Editing a minibinder against an enterococcal PTS subunit IIA

The starting design is a 63-residue minibinder with two helices joined by a loop. It lies against subunit IIA of a PTS sugar transporter from an unclassified Enterococcus, whose sequence here may cover just one domain. All structures and outcomes below come from computation, and none has been measured.

Target: MTAEIRLDEKFVLMNVSAKDKKEAVKILANLLEDNGVLSDKKQFIMDIYIREKEGATGIGDGVAIPHGVSSGVEKDAIAVGILKETIYWESVDNEKIKVIVLFAVSTKEYGSSKRHLKMMANVAKVLAHDELKEQLKKAVNAKEVVEIFSQREENLV

Starting design: MSKREKLILRLMSLDFHINLYEAILKEMAGYSNEKAKEFLRKNVKKLKKRFDEVEEELEEAEQ

Computed backbone of the complex, before any changes:
Amino acid sequence: MTAEIRLDEKFVLMNVSAKDKKEAVKILANLLEDNGVLSDKKQFIMDIYIREKEGATGIGDGVAIPHGVSSGVEKDAIAVGILKETIYWESVDNEKIKVIVLFAVSTKEYGSSKRHLKMMANVAKVLAHDELKEQLKKAVNAKEVVEIFSQREENLV
Amino acid sequence: MSKREKLILRLMSLDFHINLYEAILKEMAGYSNEKAKEFLRKNVKKLKKRFDEVEEELEEAEQ
């Protein structure tokens, strides 16, 4: 068995200690930079905030899906953060968030690359289901998070 | 970054956001969580309106 696209544990941070959105975004952007995803972290973070002004990225049930479509991204990727303590984040249900799925999307390949579409589809399969969102909020290690995303892909067979 | 480049970036970001929410809605099609579906549909409609507004602004800037 080979999953064509799998979330790697190196893109998952557990017990993220952040007091607000700004700190959480910076921590996850640092993770992406450390893994070679970003050529300009500052520009990427700025582009995330430009997007945040267009509407809430908290989709309910303690989950936020911020994204940066940015020239500072070298390759499409996601980072998943499980917060130690919930924080305020503009959400459709006005609940604090526990889980962040941060999308890094390259402007250089936008429209010609299918990578972000596959990432989007995989994330959507997880986030559409209340039980999987609850499992994410209760996850105690990165392996469990990765398995939640992989479990859904395999169950579609 | 020029005004034109900023507007194009906003269109890309709005497009990504719309497609992501639509992908989630598609996966919810067999499920009855109507409150969550309604919120997503409302936000998609709002985002599409924002997209059209930014697209119009870009066309005016290119004249």

The binder's first helix makes most of the contacts. Its F16 and L20 meet a largely nonpolar patch that includes target F103 and M120, while R10, S13 and H17 face target E54, H67 and R51, respectively. Farther along, I24, E27 and M28 rest on the target helix bearing A124 and A128. Each step makes an edit to the parent, meaning the best design so far.

1. Q: What follows from R to Y at position 50, in the binder's second helix? A: Predicted binding is unchanged. The arginine forms a salt bridge with target E54, whereas the tyrosine simply rests against it. That charge pair appears dispensable, perhaps because binder R10 also pairs with E54. The parent stays.

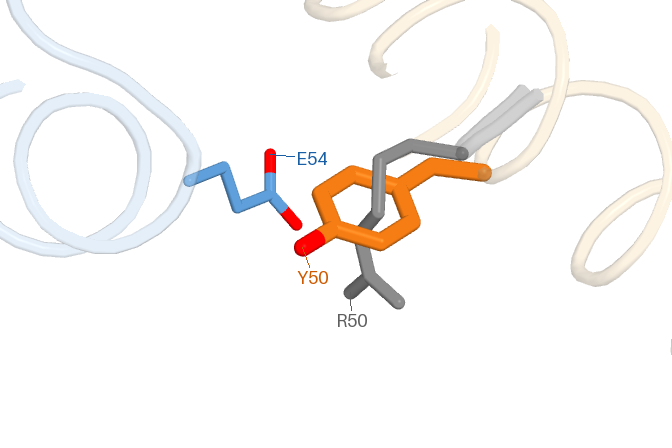
R to Y at position 50 beside target E54, with the old side chain gray, the new one orange and target residues blue, as in all close-ups. These views use one predicted model apiece and draw its polar contacts as dashes; the text goes by what most predictions agree on, which may be fewer bonds.

2. Q: How does S to Q at position 13, in the first helix, fare? A: Predicted affinity holds steady. The serine hydrogen-bonds to target H67 and touches V69. Glutamine gives up the H67 bonds but reaches the backbone of V69, while binder L9 loses touch with that valine. One polar attachment seems to substitute for another, and the edit is not kept.

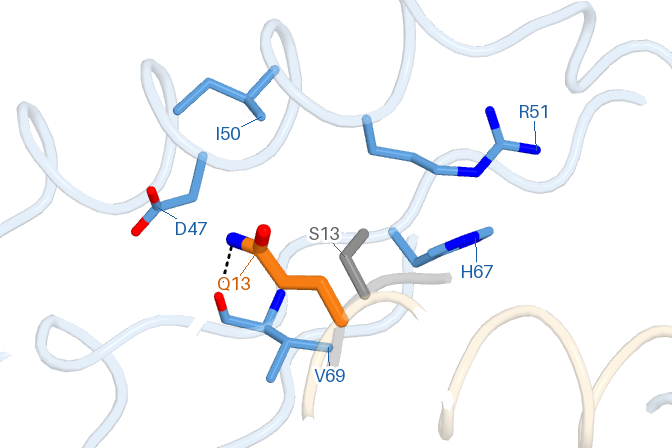
S to Q at position 13, with target D47, I50, R51, H67 and V69.

3. Q: What does Y to F at position 31, in the loop, do? A: It leaves predicted binding about the same. Removing the hydroxyl removes a hydrogen bond to target H129, but the ring still lies against that histidine. The bond apparently adds little, and the parent keeps its tyrosine.

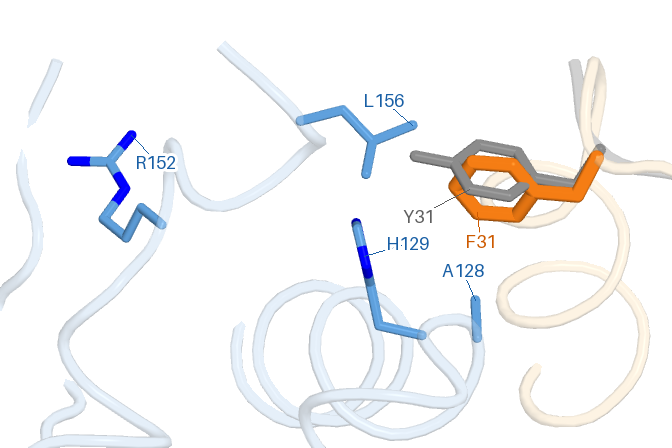
Y to F at position 31, with target A128, H129, R152 and L156.

4. Q: What is the effect of F to L at position 16, in the first helix? A: Predicted affinity falls. The phenylalanine nestles among target H67, V69, F103, V105, Y110, H116 and M120, with a backbone hydrogen bond to Y110. Leucine retains only H67, V105 and M120. A smaller, nonaromatic side chain probably underfills this broad pocket, so F16 stays.

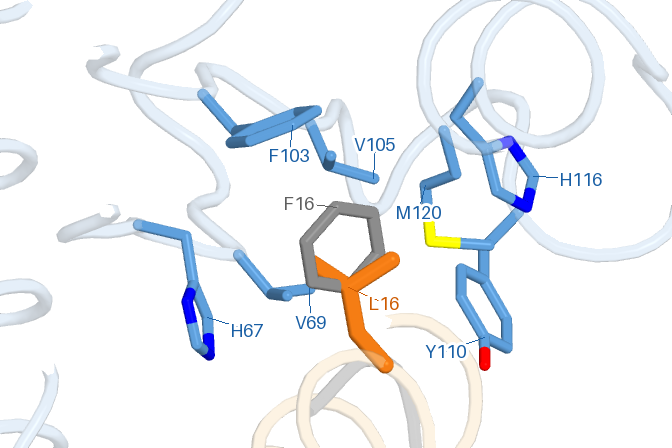
F to L at position 16, with target H67, V69, F103, V105, Y110, H116 and M120.

5. Q: How does the design respond to N to T at position 43, in the second helix? A: Predicted binding is unchanged. Neither side chain makes a lasting contact with the target here, so there is presumably little to gain or lose. The asparagine remains.

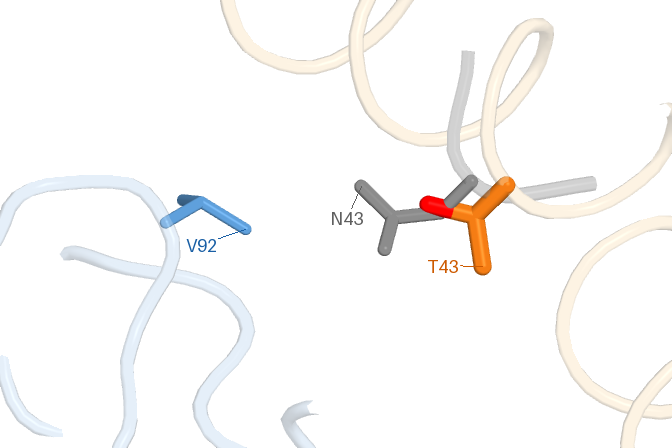
N to T at position 43, near target V92.

6. Q: What comes of H to R at position 17, in the first helix? A: Predicted affinity neither rises nor falls. Both residues lie against target R51 and H67. Arginine forfeits the histidine's hydrogen bond to R51 and brings a like charge near it, but gains a salt bridge to target E54. Other contacts shift too, with binder Y21 leaving target A56 and I65 to bond with R51. Gains and losses plausibly cancel, and H17 stays.

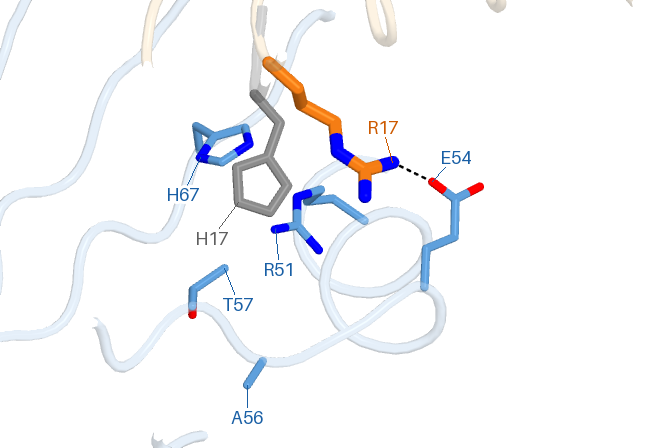
H to R at position 17, with target R51, E54, A56, T57 and H67.

7. Q: What about Y to R at position 31, in the loop? A: No change in affinity is expected. Like tyrosine, arginine both touches and hydrogen-bonds to target H129. Together with step 3, this suggests that the site accepts varied large side chains and needs neither a ring nor that bond. The parent is retained.

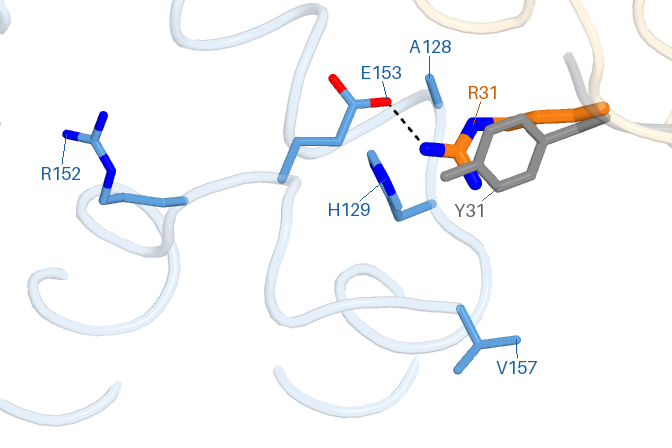
Y to R at position 31, with target A128, H129, R152, E153 and V157.

8. Q: What happens with A to P at position 23, within the first helix? A: Predicted binding is reduced. The alanine sits against target M120, whereas proline only grazes A124. Binder L9 and E27 also lose their contacts with target V69 and A124, respectively. Proline lacks the backbone NH that a helix relies on, so it likely distorts the main binding helix. The edit is dropped.

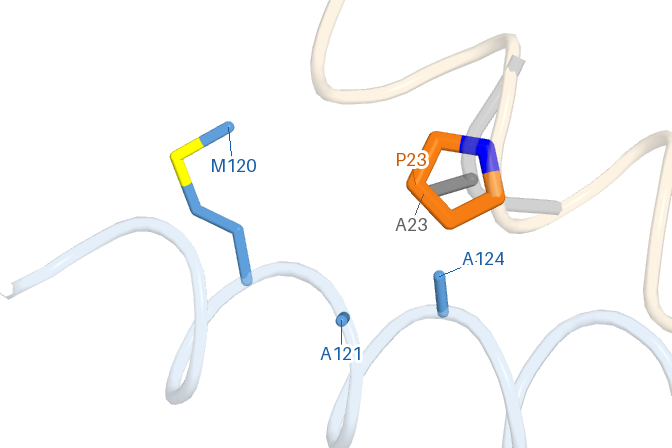
A to P at position 23, with target M120, A121 and A124.

9. Q: Where does L to M at position 20, in the first helix, leave the design? A: Predicted binding is unchanged. Methionine meets the same target residues as leucine: I65, F103 and M120. Either nonpolar side chain seems to cover this patch adequately, and L20 remains.

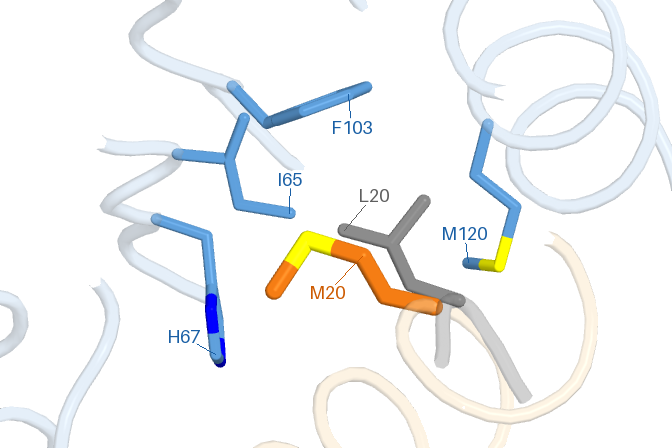
L to M at position 20, with target I65, H67, F103 and M120.

10. Q: What does S to D at position 13 do? A: Predicted affinity stays level. Aspartate keeps a hydrogen bond to target H67 and the contact with V69, and adds a salt bridge to R51, though the serine's backbone bond to H67 goes. The new charge pair may only repay the cost of stripping water from a carboxylate. The parent stands.

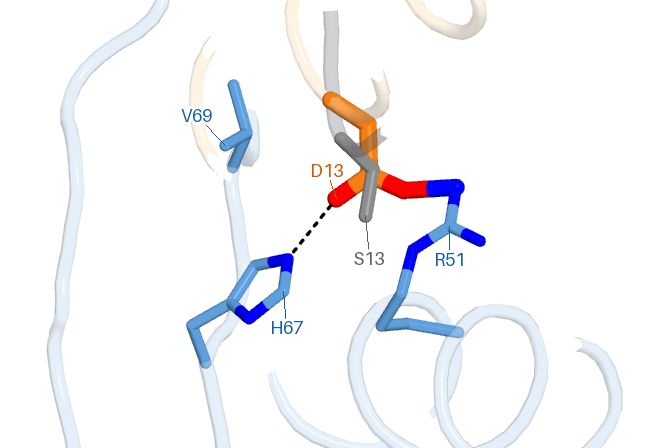
S to D at position 13, with target R51, H67 and V69.

11. Q: And S to V at position 13? A: This edit is expected to reduce affinity. Valine presses against target R51 and V69, but the hydrogen bonds to H67 vanish with no replacement. Binder L9 leaves V69 as well, although that happens in step 2 without penalty. The likelier problem is branched bulk in a partly polar site with no hydrogen bond to offset it. Valine is not adopted.

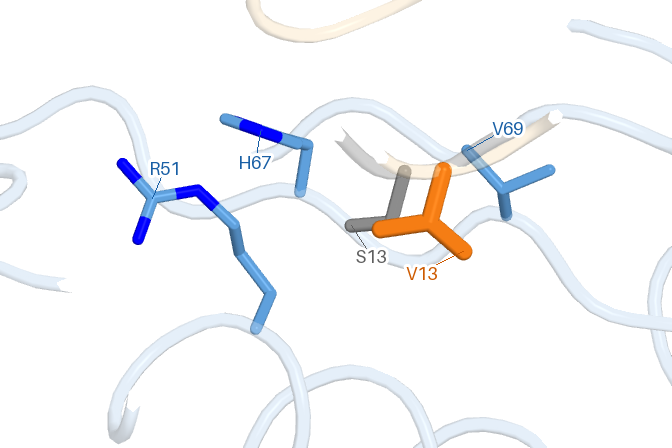
S to V at position 13, with target R51, H67 and V69.

12. Q: How does D to F at position 15, in the first helix, turn out? A: Predicted affinity falls. The aspartate touches and hydrogen-bonds to target Y110, while phenylalanine hardly reaches it. The backbone bond from binder F16 to Y110 disappears too. D15 may therefore help hold that tyrosine beside the F16 pocket, and it is kept.

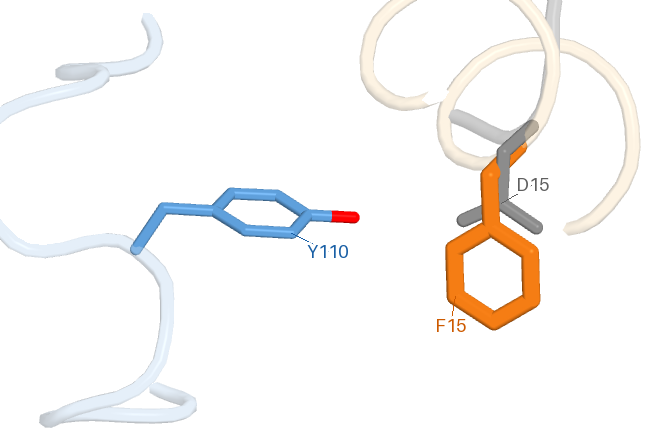
D to F at position 15, beside target Y110.

13. Q: What follows from S to G at position 13? A: Predicted binding is improved. The serine's contacts with target H67 and V69 give way to a backbone hydrogen bond with R51. Nearby, binder L9 moves from target V69 to T107, binder L14 gains contact with R51, and binder H17 trades its packing against R51 for G55. Having no side chain may let the helix settle more comfortably, whereas serine, glutamine and aspartate offset their bulk with polar bonds and valine cannot. This design becomes the parent.

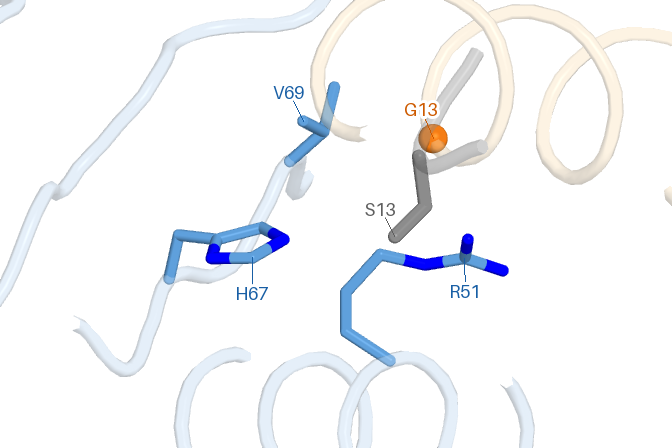
S to G at position 13, with target R51, H67 and V69.

14. Q: What is the effect of L to F at the neighboring position 14? A: Predicted binding is reduced. Leucine lies against target R51 and E54, but phenylalanine keeps only E54. Binder A23 also loses target M120, while binder E27 gains A128 and binder R50 regains its salt bridge to E54. The rigid ring may fit poorly and nudge the helix, though these mixed changes do not establish a cause. L14 stays.

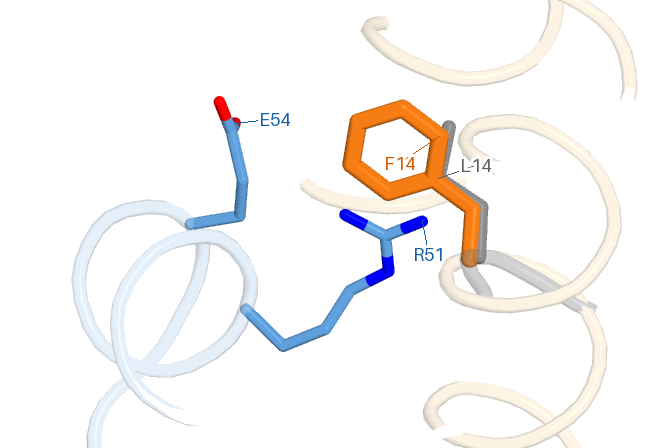
L to F at position 14, with target R51 and E54.

15. Q: How does N to Q at position 19, in the first helix, fare? A: Predicted affinity is unaffected. Both amides rest on target M120, and the extra methylene finds no new partner. The parent, with G13, carries on.

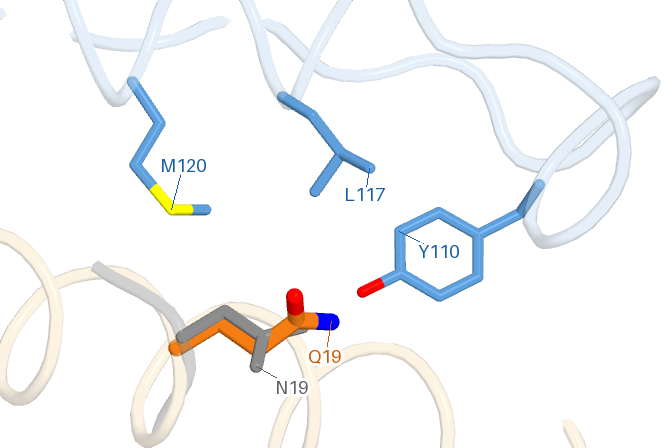
N to Q at position 19, with target Y110, L117 and M120.

16. Q: What comes of K to Y at position 46, in the second helix? A: Predicted binding is unchanged. Lysine and tyrosine each merely brush target E54, so the position seems too peripheral for this swap to matter. The lysine remains.

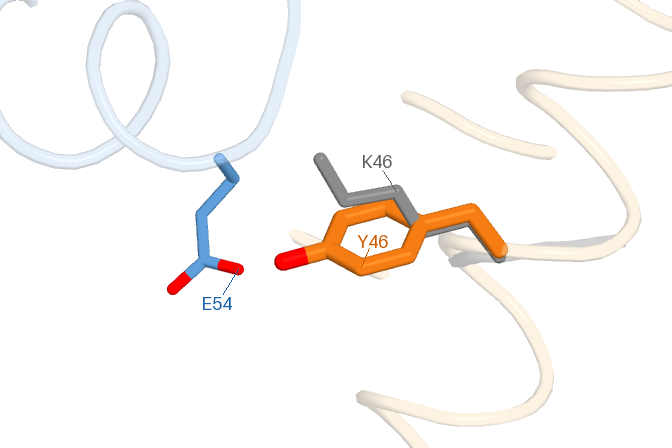
K to Y at position 46, near target E54.

17. Q: What happens with Y to A at position 21, in the first helix? A: Predicted affinity rises. The tyrosine hydrogen-bonds to the backbone of target A56 and touches I65, while alanine has no persistent contact. Elsewhere, binder G13 gains a backbone bond to target H67, and binder R10 and M12 reach target I50 and V69, respectively. Binder L9 and M12 lose target T107, and binder L14 loses R51. Local contacts do not explain the gain, but removing the ring may let the helix seat better. The edit is kept.

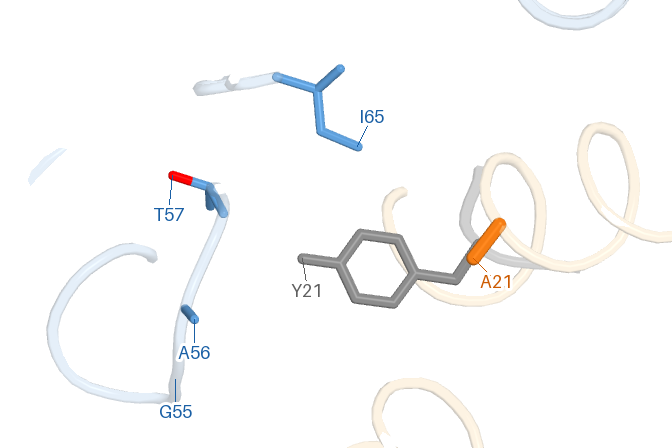
Y to A at position 21, with target G55, A56, T57 and I65.

The best design overall combines S to G at position 13 with Y to A at position 21. Its predicted binding is greatly improved over the start, and its interface is modelled with confidence.

Final design: MSKREKLILRLMGLDFHINLAEAILKEMAGYSNEKAKEFLRKNVKKLKKRFDEVEEELEEAEQ

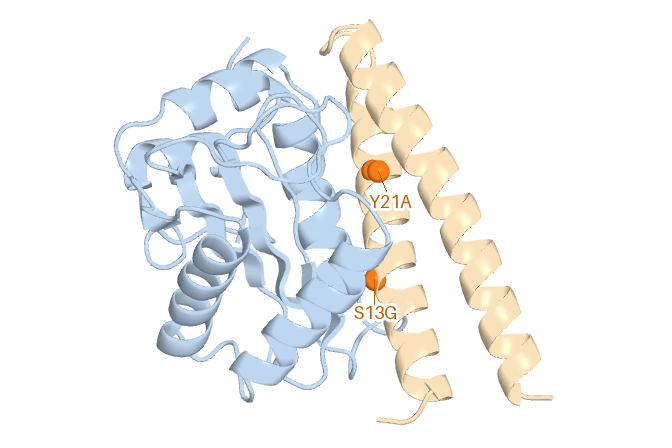
The whole final complex, with the target pale blue, the binder pale orange and side chains that differ from the start as orange spheres.

The predictions favor a binder whose unbroken first helix carries the interface. At its center, position 16 suits a large aromatic side chain among target H67, F103, V105, Y110 and M120. Position 20 takes leucine or methionine against target I65, F103 and M120. Beside these, aspartate at 15 bonds to target Y110, leucine at 14 lies against E54, and histidine or arginine serves at 17, near R51. In the final model, binder R10 pairs with target E54, I24 and M28 cover the area around target A128, and the loop bonds to target D130, though no edit tests R10, I24, M28 or those loop bonds.

The predictions also favor little bulk at two places, with glycine at 13 and alanine at 21, even though both edits remove side-chain hydrogen bonds. Binder positions 19, 31, 43, 46 and 50 tolerate the substitutions tried. The choices to avoid, judging by predicted affinity, are valine at 13, phenylalanine at 14 or 15, leucine at 16 and proline at 23.